Scientist: A cysteine sits in the target strand that runs alongside our nanobody's CDR2, with phenylalanines nearby. The target is an SHSP domain-containing protein from fabids.

Target: MELGWWESAAGNVGPIVGAMDIGESDDAYLFRVSLLGVSRDEKDFSCDIDPDGTVFIKGVTTTGENTVCKHSQIFRMQTRNLCPPGHFSITFQLPGPVDHQQFKGNFGIDGMLEGIVKKRLS

Starting nanobody: QVQLQESGGGLVQPGGSLRLSCAASGDISSIDTMGWYRQSPGKQRELVATINSDGLTHHVYSVKGRFTISRENAKNAWYLQMNSLKPEDTGVYYCHAELIDGTDSWGQGTQVTVSS

In silico complex, binder last:
């Protein structure tokens, strides 16, 4: 069982890792996923897509620590509303099947993962 | 502007493992995305996995969970760890670089053969 404070923050913005939007054009799907705090140089950061349109995102977050060392100071964090540190896994379904050969992904400095994948030609 | 050299291919039994390496030289800072592609006899070259400059990886469905692309920045080297190999994985594996300007570069390929 995970920490209950994630769920208890429903009236306040709680840890938002994996909040997402899905868009569709005539020949492609676009998805955007909020991944604030994800490590960029970690070999466990991936976005994979099955031909049926299932998207799998895995990575490691570094937010939510109890203490932060910055500018030679140690800060004891008074709140921990960001995603806890550690491995995460996110799975969601696109509206239909895809051509996994035609996927393009980008992960911005703002922590937004954006993916565009072509629909499968039949 | 970018030259790629693959190594690590070979003959392996089903269920075995191989690690492919790709060494890059030239204008490394211009690389946007590195990838591994493969070509089986009688088939078109297909994507296997990519890693972009932000560290985001992508693996196609047929290799997900078995293959892992990675980068070693200090050596300008990229790897494909291939586990639980199947006869269907047999083919020539190519390292590929897509540059920031949209052009690309290919290695010469390394043979991977999975058979009893």
């Amino acid at each position: 069982m995970e920490l209950g404070w994630w769920e208890s923050a429903a009236g306040n913005v709680g840890p938002i890792v994996g909040a997402m939007d899905i868009g569709e054009s005539d020949d492609a799907y676009l998805f955007r996923v909020s991944l604030l705090g994800v490590s960029r140089d970690e070999k466990d950061f991936s976005c994979d897509i099955d031909p049926d349109g299932t998207v799998f995102i895995k990575g490691v977050t570094t937010t939510g620590e109890n203490t932060v060392c910055k500018h030679s100071q140690i800060f004891r964090m008074q709140t921990r509303n960001l995603c806890p540190p550690g491995h995460f896994s996110i799975t969601f379904q696109l509206p239909g099947p895809v051509d996994h050969q035609q996927f393009k992904g980008n992960f911005g400095i703002d922590g937004m993962l954006e993916g565009i994948v072509k629909k499968r030609l039949s | 502007q970018v030259q790629l050299q693959e190594s690590g291919g070979g003959l392996v039994q089903p269920g075995g493992s191989l690690r492919l390496s790709c060494a890059a030289s030239g204008d490394i800072s211009s690389i946007d995305t590195m990838g591994w592609y493969r070509q089986s006899p009688g088939k078109q070259r297909e994507l296997v996995a990519t890693i972009n400059s932000d560290g985001l990886t992508h693996h196609v469905y047929s290799v997900k969970g078995r293959f892992t692309i990675s980068r070693e920045n200090a050596k300008n080297a990229w790897y494909l760890q291939m586990n639980s190999l199947k006869p269907e994985d047999t083919g020539v594996y190519y390292c590929h670089a897509e540059l920031i300007d949209g052009t690309d570069s290919w290695g010469q390929g390394t043979q991977v053969t999975v058979s009893s």

How does the binder sit?

Colleague: Every structure and outcome here is predicted by computer, and none is measured. Numbering runs sequentially along each chain, without an antibody scheme. The binder's CDR2 pairs backbone to backbone with target Phe45 and Cys47, while its Lys64 and Glu98 form salt bridges with target Asp50 and Lys104, respectively. Each step is compared with the parent, the best design so far.

Scientist: Binder Leu56 rests against target Phe45, Ser46, Cys47, Gly105 and Leu113. What happens with leucine 56 to arginine?

Colleague: It underperforms the parent in silico by a wide margin, and no reliable pose emerges. The patch is largely nonpolar, so burying a long, charged side chain there is probably costly.

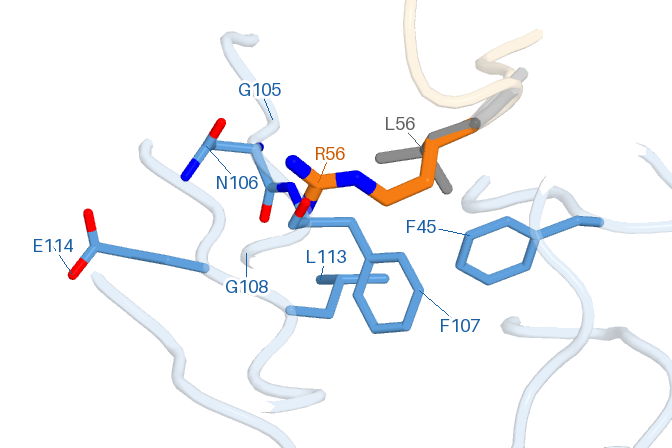
Leucine 56 to arginine, overlaid on the parent's pose near target Phe45, Phe107 and Leu113, with the old side chain gray, the new one orange and target residues blue. Each close-up shows one of several predicted models, with close polar atoms joined by dashes; the text follows the consensus of the predictions, so the two can differ.

Scientist: And leucine 56 to glutamine, against that same patch?

Colleague: This also underperforms badly in silico, with no dependable placement of the binder. Glutamine is neutral and closer to leucine in size, which suggests that polarity itself is the trouble. Leu56 stays.

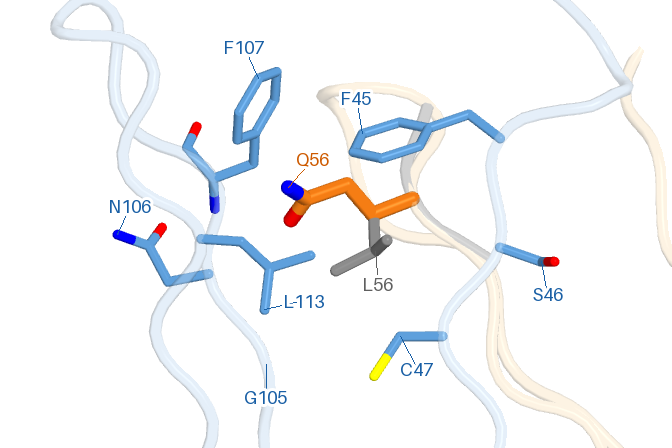
Leucine 56 to glutamine, overlaid on the parent's pose near target Phe45, Cys47 and Leu113.

Scientist: Binder His58 hydrogen-bonds to the backbone of target Cys47 and leans on Phe103. How does histidine 58 to phenylalanine fare?

Colleague: In silico it underperforms heavily, and the complex is left uncertain. Phenylalanine offers a ring but no nitrogen for hydrogen bonding, so the lost link to Cys47 is a plausible cause.

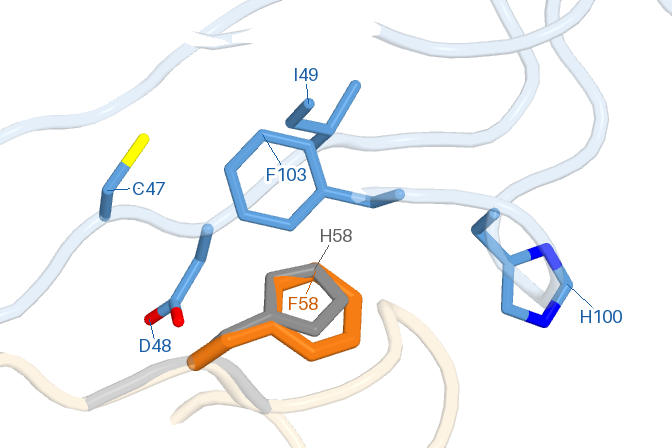
Histidine 58 to phenylalanine, overlaid on the parent's pose near target Cys47 and Phe103.

Scientist: Binder Asp54 lies against target Phe107. What about aspartate 54 to tyrosine?

Colleague: That outperforms the parent in silico and is carried forward. Tyr54 spreads across target Arg40, Phe107, Gly108 and Ile109. Binder Leu56 now touches Phe107 too, and binder Asn52 hydrogen-bonds to that residue's backbone. A broad ring probably suits these nonpolar surfaces better than a small carboxylate does.

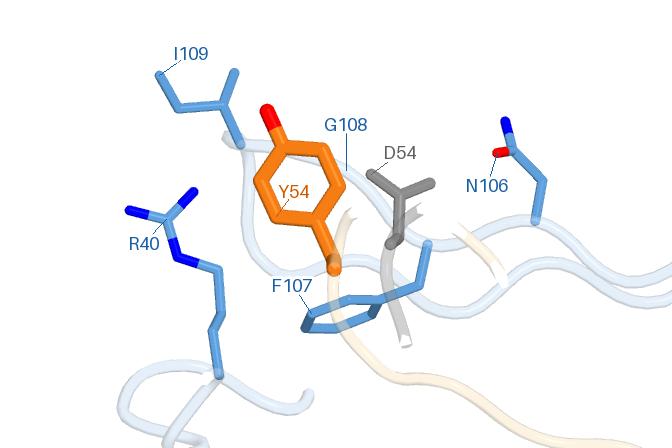
Aspartate 54 to tyrosine, with target Arg40, Phe107, Gly108 and Ile109.

Scientist: Next door, binder Gly55 only grazes target Phe45. What does glycine 55 to lysine do?

Colleague: It underperforms severely in silico, yielding no trustworthy pose. Glycine allows backbone angles that other residues find difficult, and the CDR2 turn may depend on that freedom.

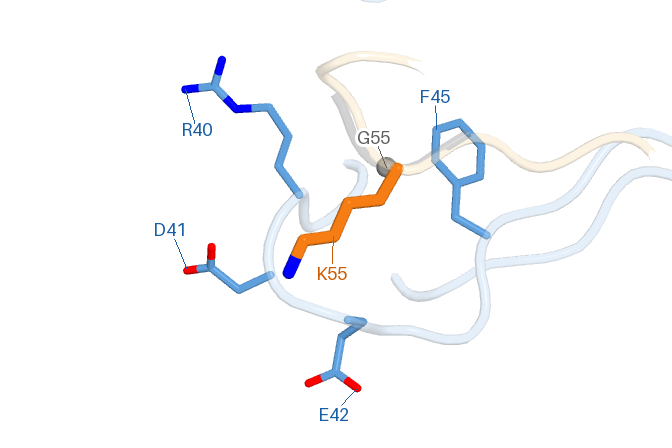
Glycine 55 to lysine, overlaid on the parent's pose near target Arg40, Asp41, Glu42 and Phe45.

Scientist: Binder Thr57 pairs its backbone with target Phe45 and Cys47, and has a further hydrogen bond to the Phe45 backbone. Suppose we take threonine 57 to glutamine?

Colleague: The variant outperforms in silico and becomes the parent. Gln57 preserves the pairing, lies against target Phe45 and Ser46, and hydrogen-bonds to the backbone of target Lys43. Its greater length seems to bring a polar group within reach of that loop.

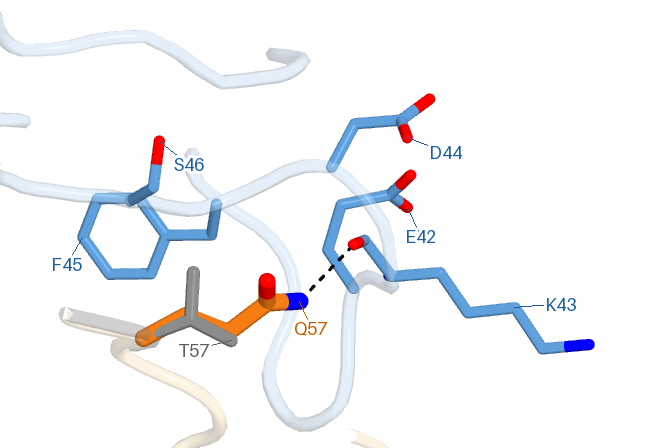
Threonine 57 to glutamine, with target Lys43, Phe45 and Ser46.

Scientist: In this parent, binder Gly55 lightly brushes target Asp41, Glu42 and Phe45. How about glycine 55 to tyrosine?

Colleague: It underperforms in silico, so glycine remains. The ring does settle against target Arg40, but that contact apparently fails to repay the cost of replacing glycine in the turn.

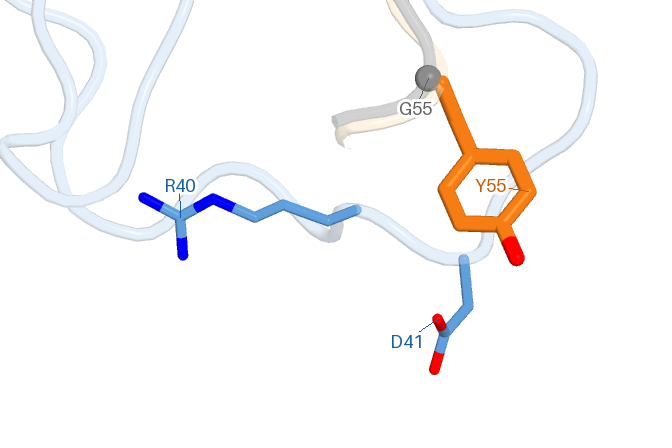
Glycine 55 to tyrosine, with target Arg40 and Asp41.

Scientist: Binder Asn52 hydrogen-bonds to the backbone of target Phe107. What comes of asparagine 52 to aspartate?

Colleague: We get a new parent, since it outperforms the previous one in silico. Asp52 keeps that bond and also hydrogen-bonds to target Asn106. Elsewhere, binder Tyr54 gains a hydrogen bond to the target's Val38 backbone and contact with Ser39, while binder Asn73 bonds to target Asp41. The carboxylate is a good acceptor, may welcome the nearby positive charge of target Lys104, and perhaps seats the whole loop better.

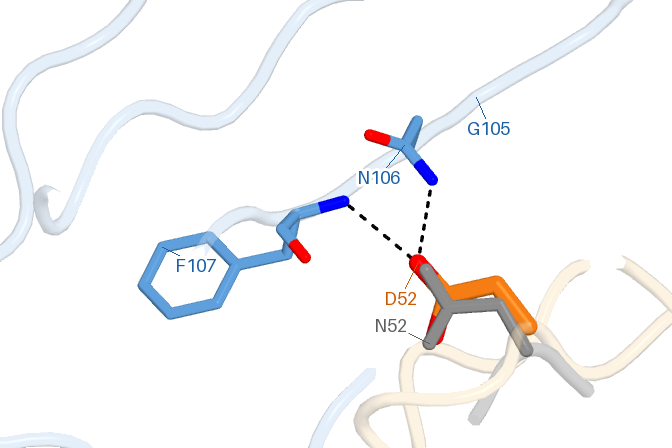
Asparagine 52 to aspartate, with target Gly105, Asn106 and Phe107.

Scientist: Binder Gly55 now just skims target Glu42 and Phe45. What of glycine 55 to alanine?

Colleague: In silico, alanine underperforms by a long way. It makes only faint contact with target Arg40 and Phe45. Binder Ser53 loses its backbone hydrogen bond to Arg40, and binder Tyr54 lets go of target Val38 and Ser39. Since a mere methyl group does this, altered loop shape is a likelier explanation than bulk.

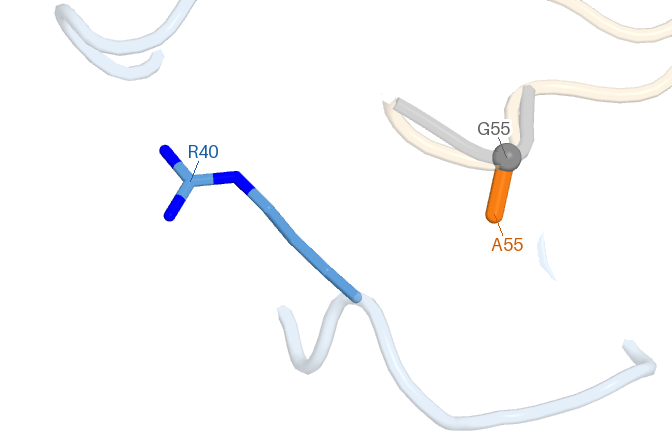
Glycine 55 to alanine, with target Arg40.

Scientist: Binder His58 still bonds to the target's Cys47 backbone and touches Phe103. How does histidine 58 to phenylalanine do in the current parent?

Colleague: It underperforms again in silico, though less drastically. This time there is a pose, with Phe58 against target Asp48 and Phe103. The Cys47 bond is gone, and binder Tyr54 loses contact with target Ile109. Packing alone seems unable to replace histidine's polar link.

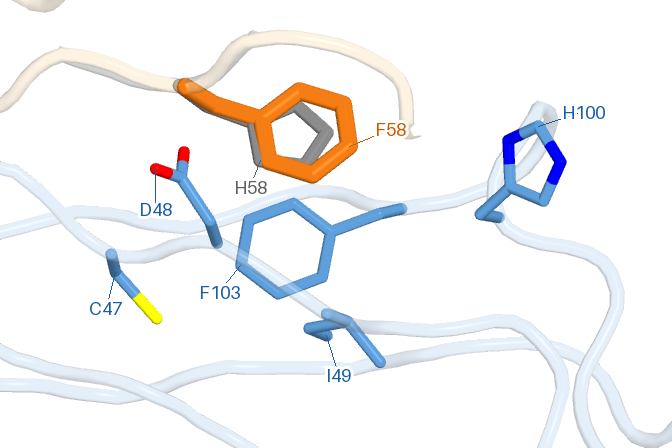
Histidine 58 to phenylalanine, with target Cys47, Asp48 and Phe103.

Scientist: And glycine 55 to glutamate, where the binder has only that light touch on target Glu42 and Phe45?

Colleague: That substitution underperforms sharply in silico, with no credible docking. Repulsion from target Asp41 and Glu42 could contribute, but positive, aromatic and small replacements all lose too. The common factor is probably the loss of glycine's flexibility.

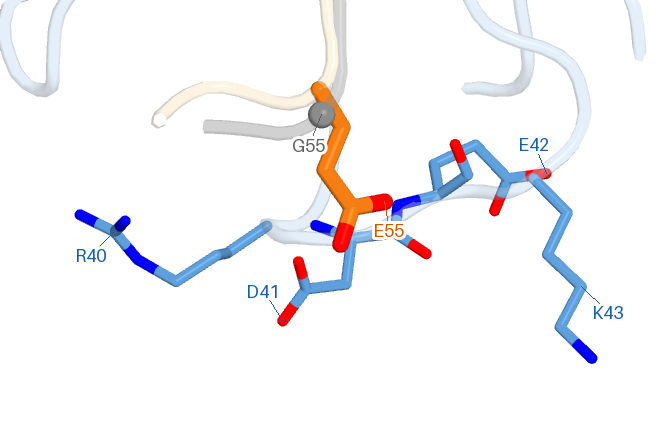
Glycine 55 to glutamate, overlaid on the parent's pose near target Arg40, Asp41, Glu42 and Lys43.

Scientist: Over in CDR1, binder Asp32 forms a salt bridge with target Lys104. What follows from aspartate 32 to asparagine?

Colleague: It runs about level with the parent in silico and is not kept. Asn32 has no lasting contact with the target, so the bridge looks dispensable, perhaps because binder Glu98 also pairs with Lys104 in the parent.

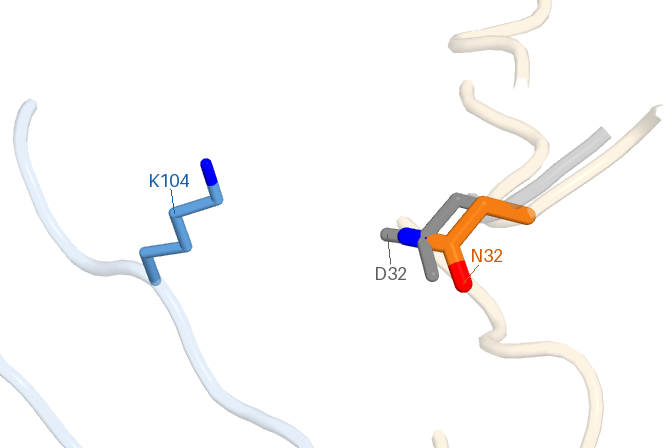
Aspartate 32 to asparagine, with target Lys104.

Scientist: Binder Asp52 hydrogen-bonds to target Asn106 and the Phe107 backbone. What about aspartate 52 to arginine?

Colleague: The reversal greatly underperforms in silico. Arg52 bonds to target Asn106 and the Gly105 backbone, but brings positive charge close to target Lys104. Binder Gln57 and Arg71 pick up contacts with target Glu42, while binder Ser53 loses its bond to target Arg40 and binder Tyr54 leaves target Val38 and Ser39. Repulsion and extra length probably displace the loop.

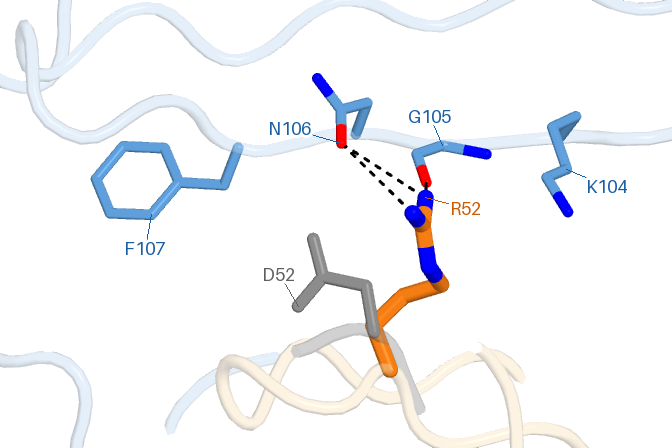
Aspartate 52 to arginine, with target Lys104, Gly105, Asn106 and Phe107.

Scientist: Binder Ser53 uses its backbone to hydrogen-bond with target Arg40. Does serine 53 to asparagine change anything?

Colleague: The two are roughly tied in silico, and serine stays. Asn53 makes the same backbone bond, which likely explains why the side chain matters little in this swap.

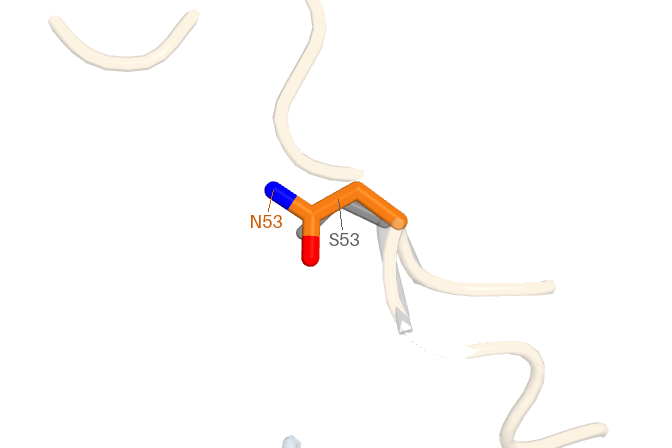
Serine 53 to asparagine, with no target residue close enough to be drawn.

Scientist: Binder Tyr54 covers target Ser39, Arg40, Phe107, Gly108 and Ile109, hydrogen-bonds to the Val38 backbone and pairs backbones with Asp41. How does tyrosine 54 to histidine compare?

Colleague: Histidine underperforms in silico. It hydrogen-bonds to target Arg40 and still touches Phe107 and Ile109, but no longer engages Val38, Ser39, Gly108 or Asp41. Binder Ser53 loses its bond to Arg40, and binder Arg71 and Asn73 lose theirs to Asp41. The smaller, more polar ring probably fills the space too poorly to steady that target loop.

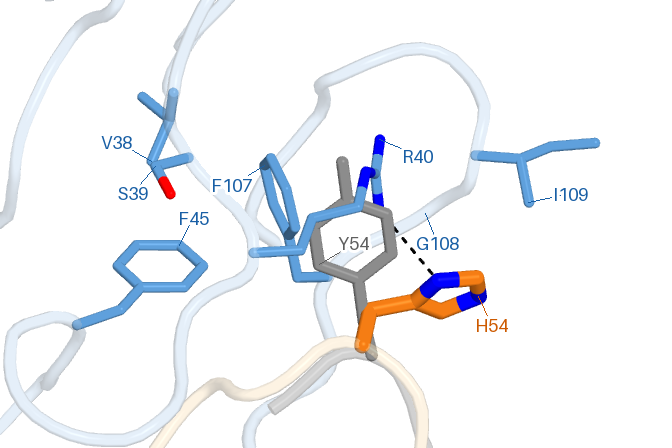
Tyrosine 54 to histidine, with target Val38, Arg40, Phe107 and Ile109.

Scientist: With the same tyrosine contacts at stake, what about tyrosine 54 to tryptophan?

Colleague: In silico it roughly matches the parent, which stands. Trp54 reproduces tyrosine's contacts, including the Val38 bond, and reaches target Phe45 as well. There appears to be room for a bigger ring, without a clear reward.

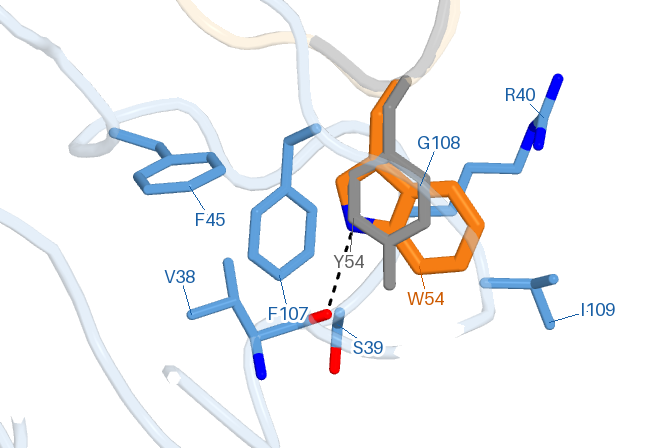
Tyrosine 54 to tryptophan, with target Val38, Arg40, Phe45 and Phe107.

Scientist: Binder Gln57 pairs with target Phe45 and Cys47, touches Ser46 and bonds to the Lys43 backbone. What happens with glutamine 57 to proline?

Colleague: Proline underperforms dramatically in silico, and the binder finds no convincing position. It lacks the backbone amide hydrogen that threonine and glutamine both offer, so it probably breaks the strand pairing.

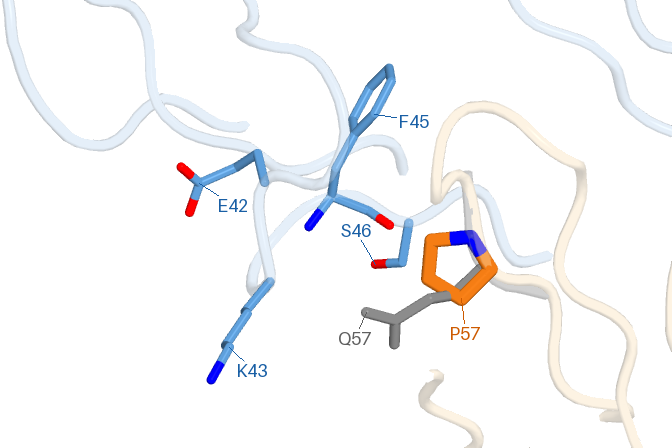
Glutamine 57 to proline, overlaid on the parent's pose near target Lys43, Phe45 and Ser46.

Scientist: And tyrosine 54 to phenylalanine, given that the binder's tyrosine bonds to target Val38 and lies between Arg40 and Phe107?

Colleague: The result is about even in silico, so tyrosine is retained. Phe54 touches target Val38, Ser39, Arg40, Phe45 and Phe107 and keeps the backbone pairing with Asp41. It gives up the Val38 hydrogen bond and the Gly108 and Ile109 contacts. A large, mostly nonpolar ring seems to count for more than the hydroxyl.

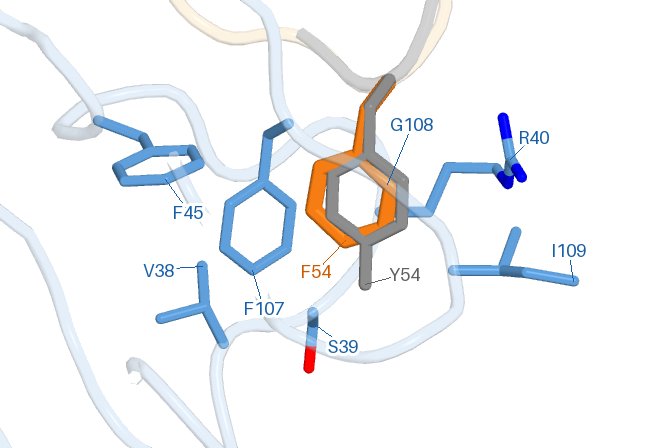
Tyrosine 54 to phenylalanine, with target Val38, Ser39, Arg40, Phe45 and Phe107.

Scientist: Which design comes out best overall?

Colleague: The one combining aspartate 54 to tyrosine, threonine 57 to glutamine and asparagine 52 to aspartate. It far outperforms the start in silico, and its interface is predicted with confidence.

Final nanobody: QVQLQESGGGLVQPGGSLRLSCAASGDISSIDTMGWYRQSPGKQRELVATIDSYGLQHHVYSVKGRFTISRENAKNAWYLQMNSLKPEDTGVYYCHAELIDGTDSWGQGTQVTVSS

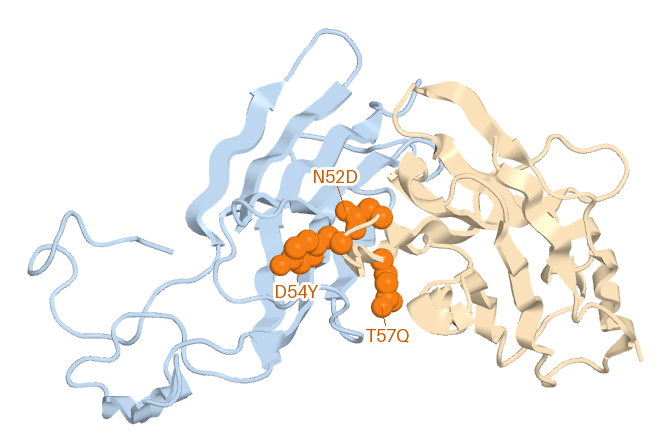
The whole final complex, with the target pale blue, the binder pale orange and side chains that differ from the start as orange spheres.

Scientist: So what does this target want from a binder?

Colleague: The predictions favor a CDR2 that pairs with the target strand at Phe45 and Cys47. On the binder, they favor aspartate at 52 beside target Asn106, tyrosine or another large aromatic at 54 between target Arg40 and Phe107, and glycine at 55. Position 56 does best with leucine against target Phe45 and Leu113, 57 with glutamine reaching target Lys43, and 58 with histidine bonding to target Cys47. Binder positions 32 and 53 both tolerate asparagine. The framework contacts and the Glu98 salt bridge are modelled but not probed by any substitution.

The predictions argue against arginine at 52, aspartate or histidine at 54, replacing the glycine at 55, polar or charged side chains at 56, proline at 57, and a ring that cannot hydrogen-bond at 58.